Mutating a minibinder against the rice protein Os04g0377200

The target is Os04g0377200, a protein from Oryza, and the sequence used here may be one domain of it. Its site is a helical surface where hydrophobic side chains lie among charged and polar ones.

Target sequence: MADYEVAAHMLGECERRVVEAEICLQAKIDALQMEYDLLAKEVPKKEKEEVRLEKIIVEAGARFKAILVGINMLQRRNEEFLVDSQRYMDEVEPNLKSAITVVEVL

The starting binder has 84 residues in three helices, with helix 2 running along the site.

Starting sequence: SKKEKKWKKFAKKLAKKQKKEAKKKVKEAGEDDEDMLEIIDKLAEIAELNVAAQAMLLDIKGVSDDEIKAKGIKTAKEILSLVL

This is the structural model for those sequences.
Amino acid sequence: MADYEVAAHMLGECERRVVEAEICLQAKIDALQMEYDLLAKEVPKKEKEEVRLEKIIVEAGARFKAILVGINMLQRRNEEFLVDSQRYMDEVEPNLKSAITVVEVL
Amino acid sequence: SKKEKKWKKFAKKLAKKQKKEAKKKVKEAGEDDEDMLEIIDKLAEIAELNVAAQAMLLDIKGVSDDEIKAKGIKTAKEILSLVL
């Protein structure tokens, strides 16, 4: 029982850290979008180097978005794992307690 | 608890190893900017907690230590591979 509660607390902490990572990644995506927008406005006649820099910014943003999708999938897998583990504990613990009670009454 | 100490220690060591490997891989690809290194650090923290909790729950279910470790290694690698 206490060990299950420790594990559930760790998964809760893990979920909090996932949310923090999602917020961090979104902030980085937003900052890259802002940088791209500023670069596009500052140079109306685009030079080859500035076009290359814009491409690098767009690719970095796409990569962060892909990581964010992966983190969201991890969060859903963790939620399913906790639910499955709770179901297991609910089924095993009551049956074991009931068996012990019958023995003690006899 | 002894279970808690054992699996926290395992998870910490594993996450540290996978963090180093992920940083090495992004450096070799030329993708080791400050933002990416920060993300790797956060993923390592997530991996440590995930592996520790998974190990505790599997241990409660009676899964062998060797199988728990194998699943933990797979889990940590999956999480840190998100940066690849």
């Amino acid at each position: 029982m206490a060990d299950y509660e420790v594990a559930a607390h760790m998964l809760g902490e893990c979920e909090r850290r996932v949310v923090e990572a999602e917020i961090c990644l979104q902030a980085k995506i937003d900052a890259l979008q802002m940088e791209y927008d500023l670069l596009a406005k500052e140079v109306p006649k685009k030079e080859k180097e500035e076009v290359r820099l814009e491409k690098i910014i767009v690719e970095a943003g796409a990569r962060f978005k892909a990581i964010l999708v992966g983190i969201n999938m991890l969060q859903r897998r963790n939620e399913e794992f906790l639910v499955d583990s709770q179901r297991y504990m609910d089924e095993v613990e009551p049956n074991l307690k009931s068996a012990i009670t019958v023995v003690e009454v006899l | 608890s002894k279970k808690e100490k054992k699996w926290k220690k395992f998870a910490k060591k594993l996450a540290k190893k996978q963090k180093k490997e992920a940083k090495k891989k992004v450096k070799e690809a030329g993708e080791d900017d400050e933002d990416m290194l920060e993300i790797i650090d956060k993923l390592a923290e997530i991996a440590e907690l995930n592996v520790a909790a998974q190990a505790m729950l599997l241990d409660i279910k009676g899964v062998s230590d060797d199988e728990i470790k194998a699943k933990g290694i797979k889990t940590a690698k999956e999480i840190l591979s998100l940066v690849l």

Every structure and every change in binding described here is computed, not measured. Each candidate is made from, and compared with, the best design so far, called the template. Mutations always refer to the binder.

Scoring of p.Leu43His places its predicted binding far below the template's. Leu43, on helix 2, rests against the target's Ile71, and with histidine the complex can no longer be modelled reliably. A polar ring probably suits this hydrophobic spot poorly, and leucine stays.

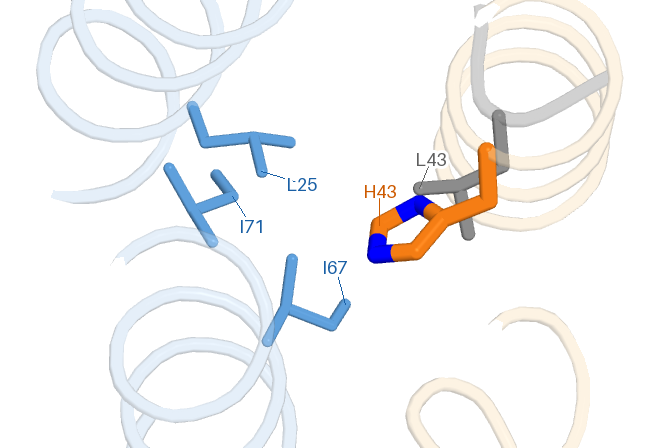
The p.Leu43His mutation near target Leu25, Ile67 and Ile71, with the old side chain gray, the new one orange and target residues blue. Dashes in these pictures mark polar contacts in a single prediction; the text counts only contacts that most of the models share.

Applied to the template, p.Lys42Met is predicted to favor binding. Both side chains reach from helix 2 to the target's Ala21 and Cys24. Methionine keeps lysine's flexible length without its charge, which plausibly suits these small, nonpolar partners. This candidate becomes the template.

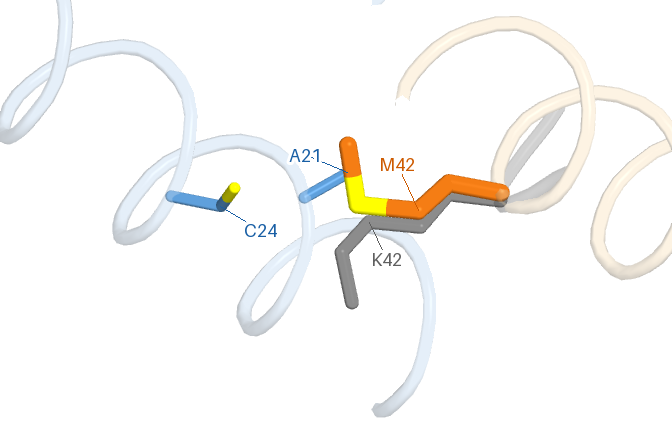
The p.Lys42Met mutation beside target Ala21 and Cys24.

With p.Met36Gln, p.Ile60Leu and p.Glu78Arg together, predicted affinity stands far below the template's. Met36 and Ile60 lie toward opposite ends of helix 2, the first touching target Arg63 and the second target Asp3, Tyr4 and Met89. Glu78, on helix 3, forms a salt bridge with target Arg77, which an arginine could repel. However, the candidate has no dependable binding geometry, and no single mutation can be blamed.

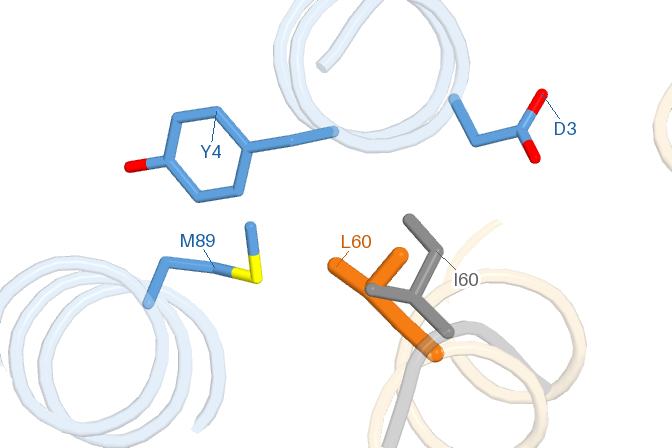
The p.Ile60Leu mutation among target Asp3, Tyr4 and Met89.

Scoring of p.Ala53Asn puts expected binding far beneath the template's. Ala53 holds its methyl group, on helix 2, against target Met10 and Leu11. With asparagine the binder's placement becomes uncertain, perhaps because a larger, polar side chain cannot fit where the helices approach closely.

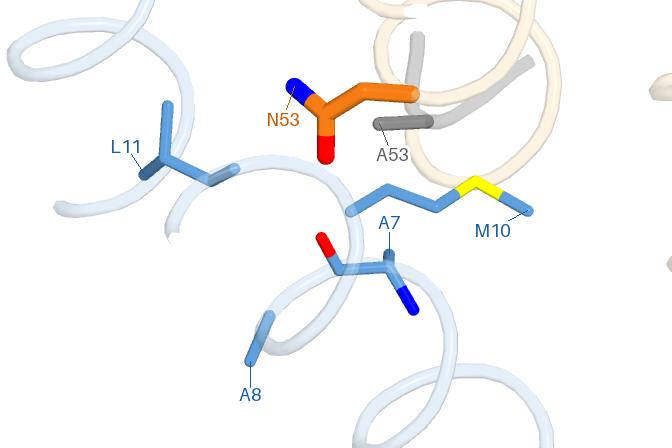
The p.Ala53Asn mutation near target Ala7, Ala8, Met10 and Leu11.

Applied together, p.Ser1Asp, p.Ile39Val and p.Leu57Gln strongly disfavor predicted binding. In the template, the terminal Ser1 hydrogen-bonds to target Asp3. On helix 2, Ile39 meets target Leu25, Lys28, Phe64 and Ile67, while Leu57 meets target Tyr4, Ala7, Phe81 and Ser85. No trustworthy complex emerges. Placing an acid beside an acid and an amide among aromatic rings could each be costly, but this candidate cannot separate the effects.

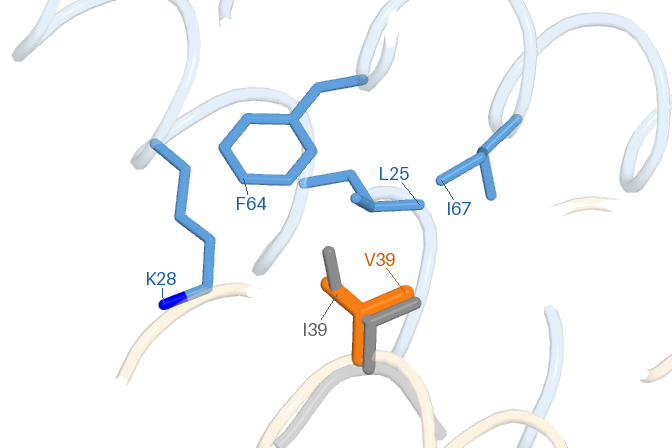
The p.Ile39Val mutation among target Leu25, Lys28, Phe64 and Ile67.

After p.Glu38Trp, p.Ala53Ile and p.Met56Glu, computed affinity falls far short of the template's. All three lie on helix 2 and replace Glu38's salt bridge to target Lys28, Ala53's fit against target Met10 and Leu11, and Met56's contact with target Asp3, Val6 and Met10. The new interface cannot be modelled with confidence. Crowding at position 53 would echo the asparagine result, although the other mutations may matter as much.

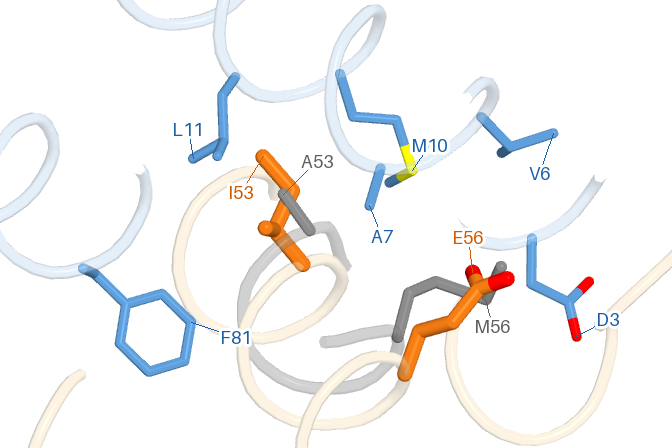
The p.Ala53Ile and p.Met56Glu mutations near target Asp3, Val6, Ala7, Met10, Leu11 and Phe81.

Scoring of p.Lys61Glu leaves predicted binding about level with the template's. Lys61, at the end of helix 2, lies against target Ser85 and Tyr88. Glutamate keeps the tyrosine contact and hydrogen-bonds to the serine. Neither partner is charged, which may explain why the reversal matters so little. The template keeps lysine.

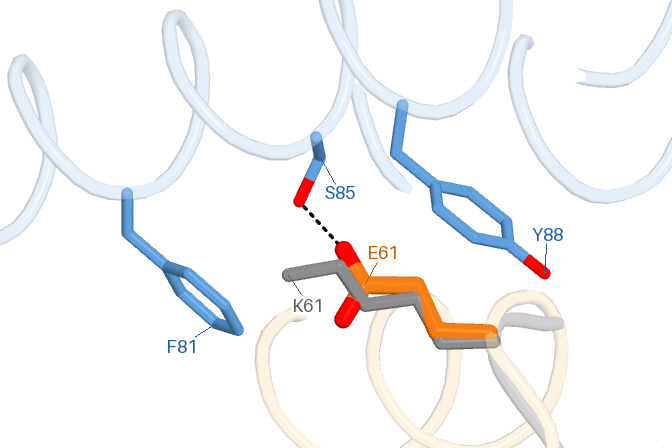
The p.Lys61Glu mutation near target Phe81, Ser85 and Tyr88.

Applied to the template, p.Asp35Leu is expected to weaken binding sharply. Asp35, early in helix 2, touches target Phe64 and forms a salt bridge with target Lys28. Leucine might suit the ring but cannot pair with the lysine, and the binder loses any well-defined placement. The acid therefore appears important here.

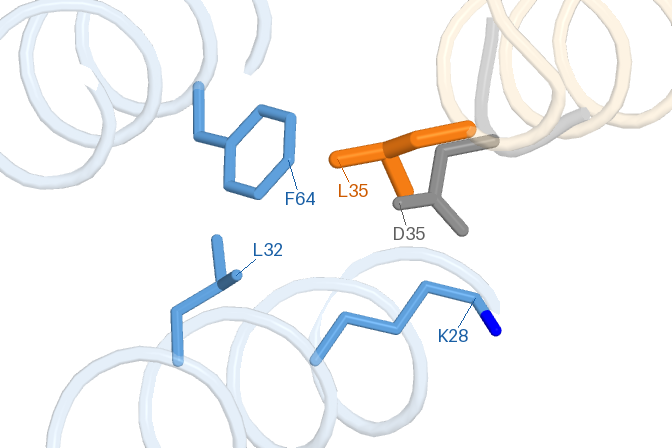
The p.Asp35Leu mutation near target Lys28, Leu32 and Phe64.

Predicted affinity after p.Glu31Leu stands above that of the template. Glu31, in the loop before helix 2, forms a salt bridge with target Arg63. Leucine gives up the charge pair but stays against the arginine, possibly using its nonpolar stem. Elsewhere, binder Asn50 gains contact with target Cys14 and binder Ala52 leaves target Met10. An exposed salt bridge can be worth little because water competes for both charges, which may be the case here. Leu31 is carried forward.

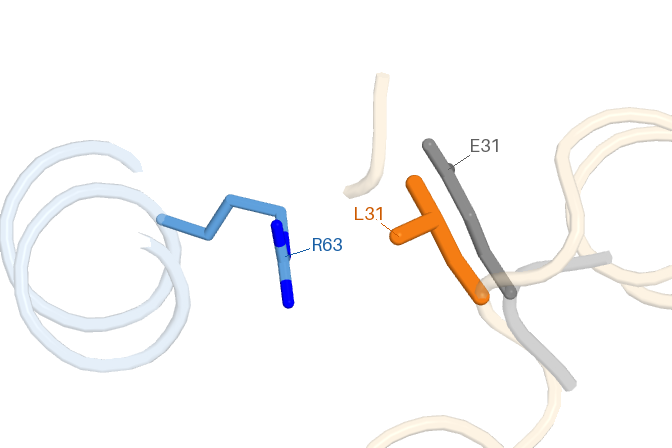
The p.Glu31Leu mutation beside target Arg63.

Scoring of p.Glu38Asn, p.Glu78Ala and p.Leu82Val together places predicted binding far below the template's. The first two remove the acids that pair with target Lys28 and Arg77, and the third shortens a helix 3 side chain that touches target Gly70. The modelled complex is unreliable, and the loss belongs to the set as a whole.

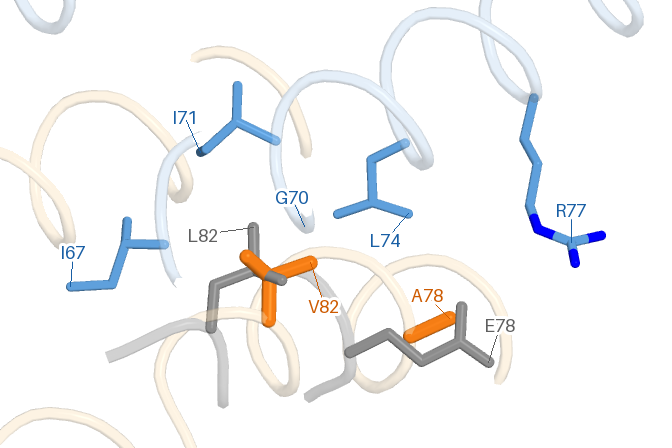
The p.Leu82Val and p.Glu78Ala mutations near target Ile67, Gly70, Ile71, Leu74 and Arg77.

Applied to the template, p.Lys8Trp disfavors modelled binding. From helix 1, tryptophan touches target Met10 just as lysine does, while binder Met56 loses contact with target Asp3. The bulky ring finds no new partner and may disturb its neighbors, so lysine stays.

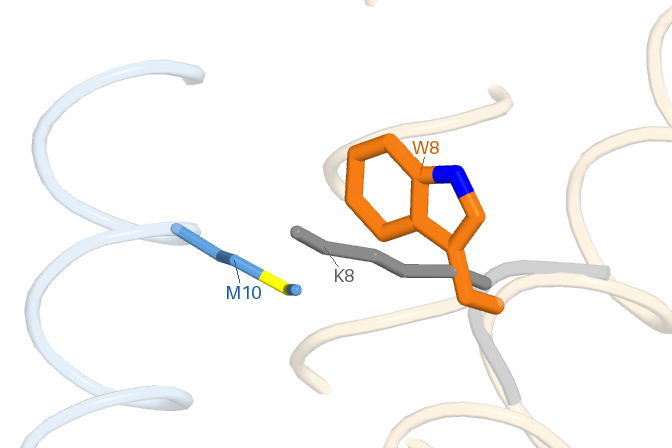
The p.Lys8Trp mutation beside target Met10.

Affinity after p.Leu82Trp is predicted to exceed the template's. Leucine reaches only target Gly70, whereas tryptophan extends from helix 3 across target Ile67, Gly70, Ile71 and Leu74. Binder Leu43 also gains target Ile67, and binder Asn50 gains target Leu74. Glycine has no side chain, so it likely leaves a hydrophobic-rimmed hollow that a broad ring can fill. Trp82 joins the template.

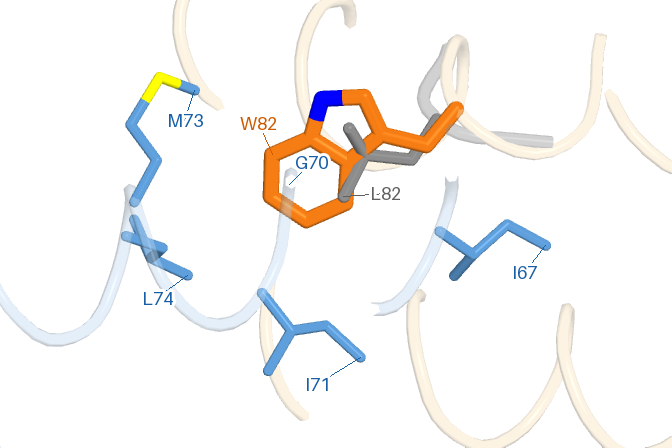
The p.Leu82Trp mutation against target Ile67, Gly70, Ile71, Met73 and Leu74.

Scoring of p.Ile60Asn places expected binding below the template's. Late in helix 2, isoleucine touches target Asp3 and Tyr4, but asparagine keeps only Asp3. Binder Lys3 gains contact with that aspartate, while hydrogen bonds from binder Ser1 to target Asp3 and binder Lys61 to target Ser85 disappear. Losing nonpolar contact with the tyrosine seems to loosen this end of the interface.

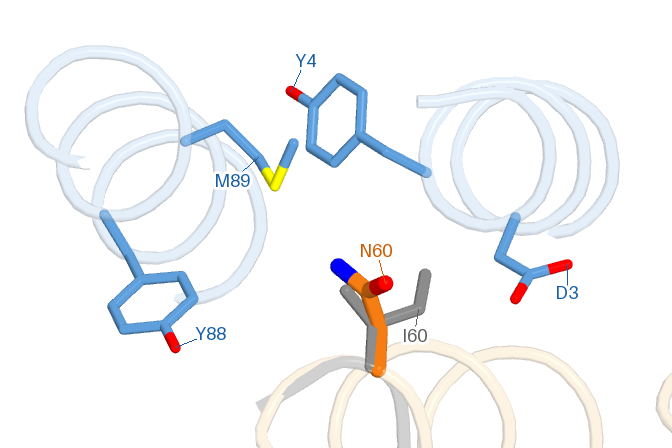
The p.Ile60Asn mutation near target Asp3, Tyr4, Tyr88 and Met89.

Applied together, p.Lys71Leu, p.Lys74Ala and p.Trp82Leu are roughly neutral for predicted binding. Binder positions 71 and 74, on helix 3, make no lasting target contact before or after. Leu82 retreats to target Gly70 alone, and binder Leu43 loses target Ile67 while binder Asn50 loses target Cys14 and Leu74. The contacts do not explain the even result, though the lysine replacements may compensate indirectly. The template is unchanged.

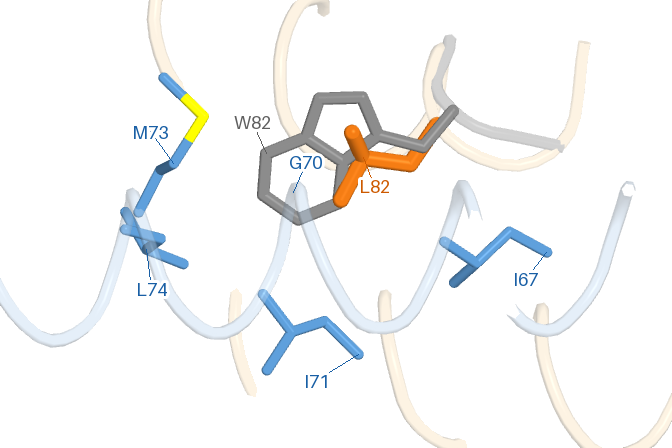
The p.Trp82Leu mutation near target Ile67, Gly70, Ile71, Met73 and Leu74.

With p.Ala11Gly, p.Ile39Val and p.Lys71Leu, computed affinity stands above the template's. Binder positions 11, on helix 1, and 71 have no persistent target contact in either form. Val39 keeps isoleucine's partners, target Leu25, Lys28, Phe64 and Ile67, and binder Lys3 gains contact with target Asp3. These contacts hardly explain the gain, and no mutation earns individual credit. All three are carried forward. Since valine is tolerated here, it is a less likely cause of the earlier loss alongside p.Ser1Asp and p.Leu57Gln.

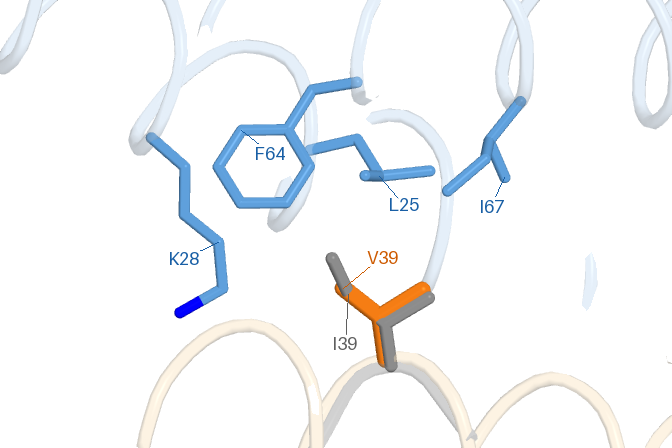
The p.Ile39Val mutation among target Leu25, Lys28, Phe64 and Ile67.

Scoring of p.Trp82Val puts predicted binding far below the template's. Valine retains target Gly70 but loses Ile67, Ile71 and Leu74. Binder Val83 picks up Ile67, yet binder Leu43 and Asn50 lose their contacts with Ile67 and Leu74, and binder Lys61 loses its hydrogen bond to target Ser85. Smaller than leucine, valine probably leaves too much of the hollow empty.

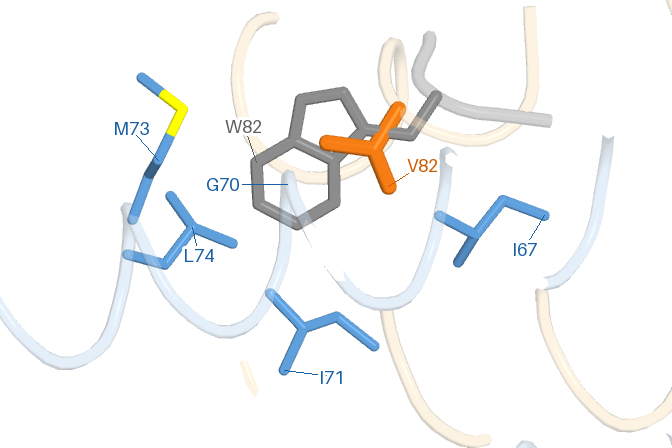
The p.Trp82Val mutation near target Ile67, Gly70, Ile71, Met73 and Leu74.

Applied to the template, p.Leu49Glu strongly disfavors predicted binding. Leu49, midway along helix 2, lies against target Glu13, Cys14 and Arg17. Glutamate keeps these partners, adding a salt bridge to Arg17 and a hydrogen bond to the Cys14 backbone, and further contacts appear elsewhere. The cost of partly burying a charge near Glu13 may outweigh them all. More contacts need not make a better design.

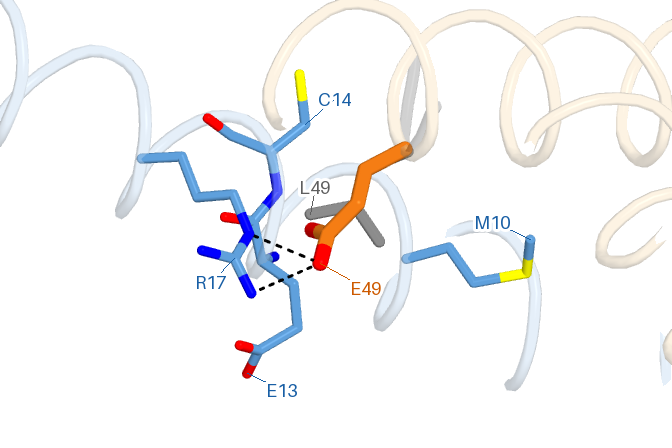
The p.Leu49Glu mutation near target Met10, Glu13, Cys14 and Arg17.

Modelled affinity after p.Glu45Arg stands about level with the template's. Glu45, on helix 2, forms a salt bridge with target Arg17. Arginine lies against that like-charged residue, makes a backbone hydrogen bond with it and pairs with target Glu20 instead. One charge pair apparently substitutes for another, and the template keeps glutamate.

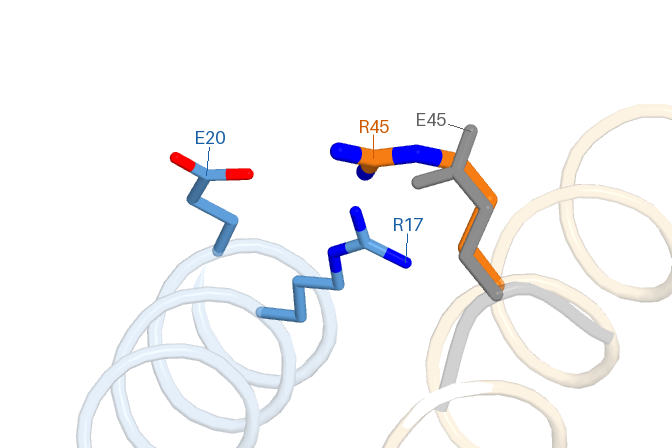
The p.Glu45Arg mutation beside target Arg17 and Glu20.

Scoring of p.Leu57Phe leaves expected binding about the same as the template's. Phenylalanine keeps leucine's contacts with target Tyr4, Ala7, Phe81 and Ser85 and adds target Ala8, Leu11 and Leu82, while binder Gln54 loses target Phe81. The pocket seems to accept the ring without rewarding it, so leucine stays.

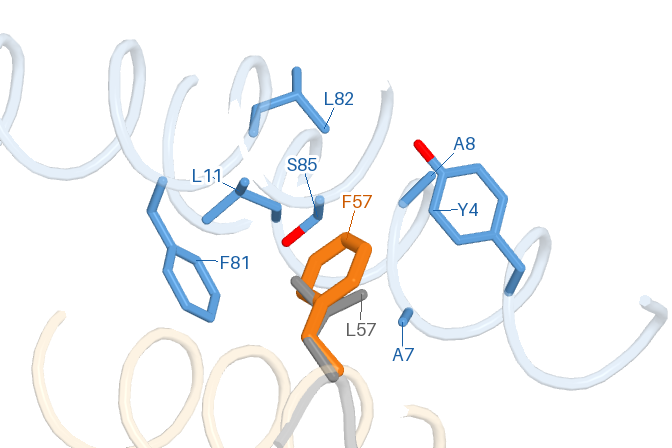
The p.Leu57Phe mutation among target Tyr4, Ala7, Ala8, Leu11, Phe81, Leu82 and Ser85.

The best design overall carries p.Ala11Gly, p.Glu31Leu, p.Ile39Val, p.Lys42Met, p.Lys71Leu and p.Leu82Trp. It is predicted to bind far better than the starting design, with a confidently modelled interface.

Final sequence: SKKEKKWKKFGKKLAKKQKKEAKKKVKEAGLDDEDMLEVIDMLAEIAELNVAAQAMLLDIKGVSDDEIKALGIKTAKEILSWVL

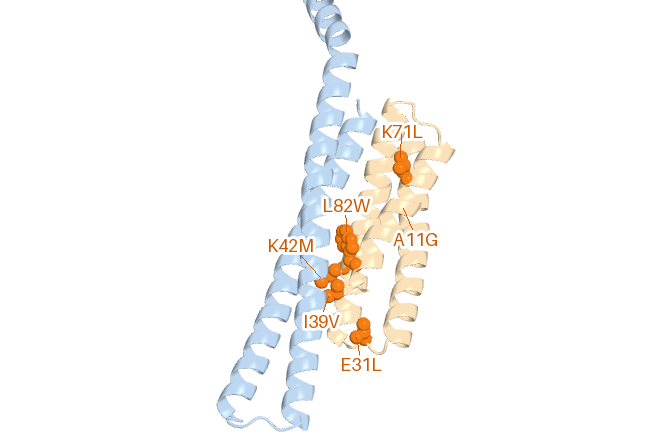
The final complex, with the target pale blue, the binder pale orange and side chains that differ from the start as orange spheres.

For this target, the predictions favor a largely nonpolar stripe along binder helix 2: valine or isoleucine at 39, methionine at 42, leucine at 43 and 49, a small alanine at 53, leucine or phenylalanine at 57 and isoleucine at 60. They also favor leucine at loop position 31 and tryptophan at 82, over target Gly70 and its hydrophobic neighbors. Asp35 is worth keeping opposite target Lys28, whereas binder positions 45 and 61 tolerate either charge. The acids at 38 and 78 change only in combinations, so their individual value is unresolved. The predictions argue against polar or charged replacements at binder positions 43, 49, 53 and 60, against valine at 82, and against bulk that finds no new partner, as with tryptophan at 8.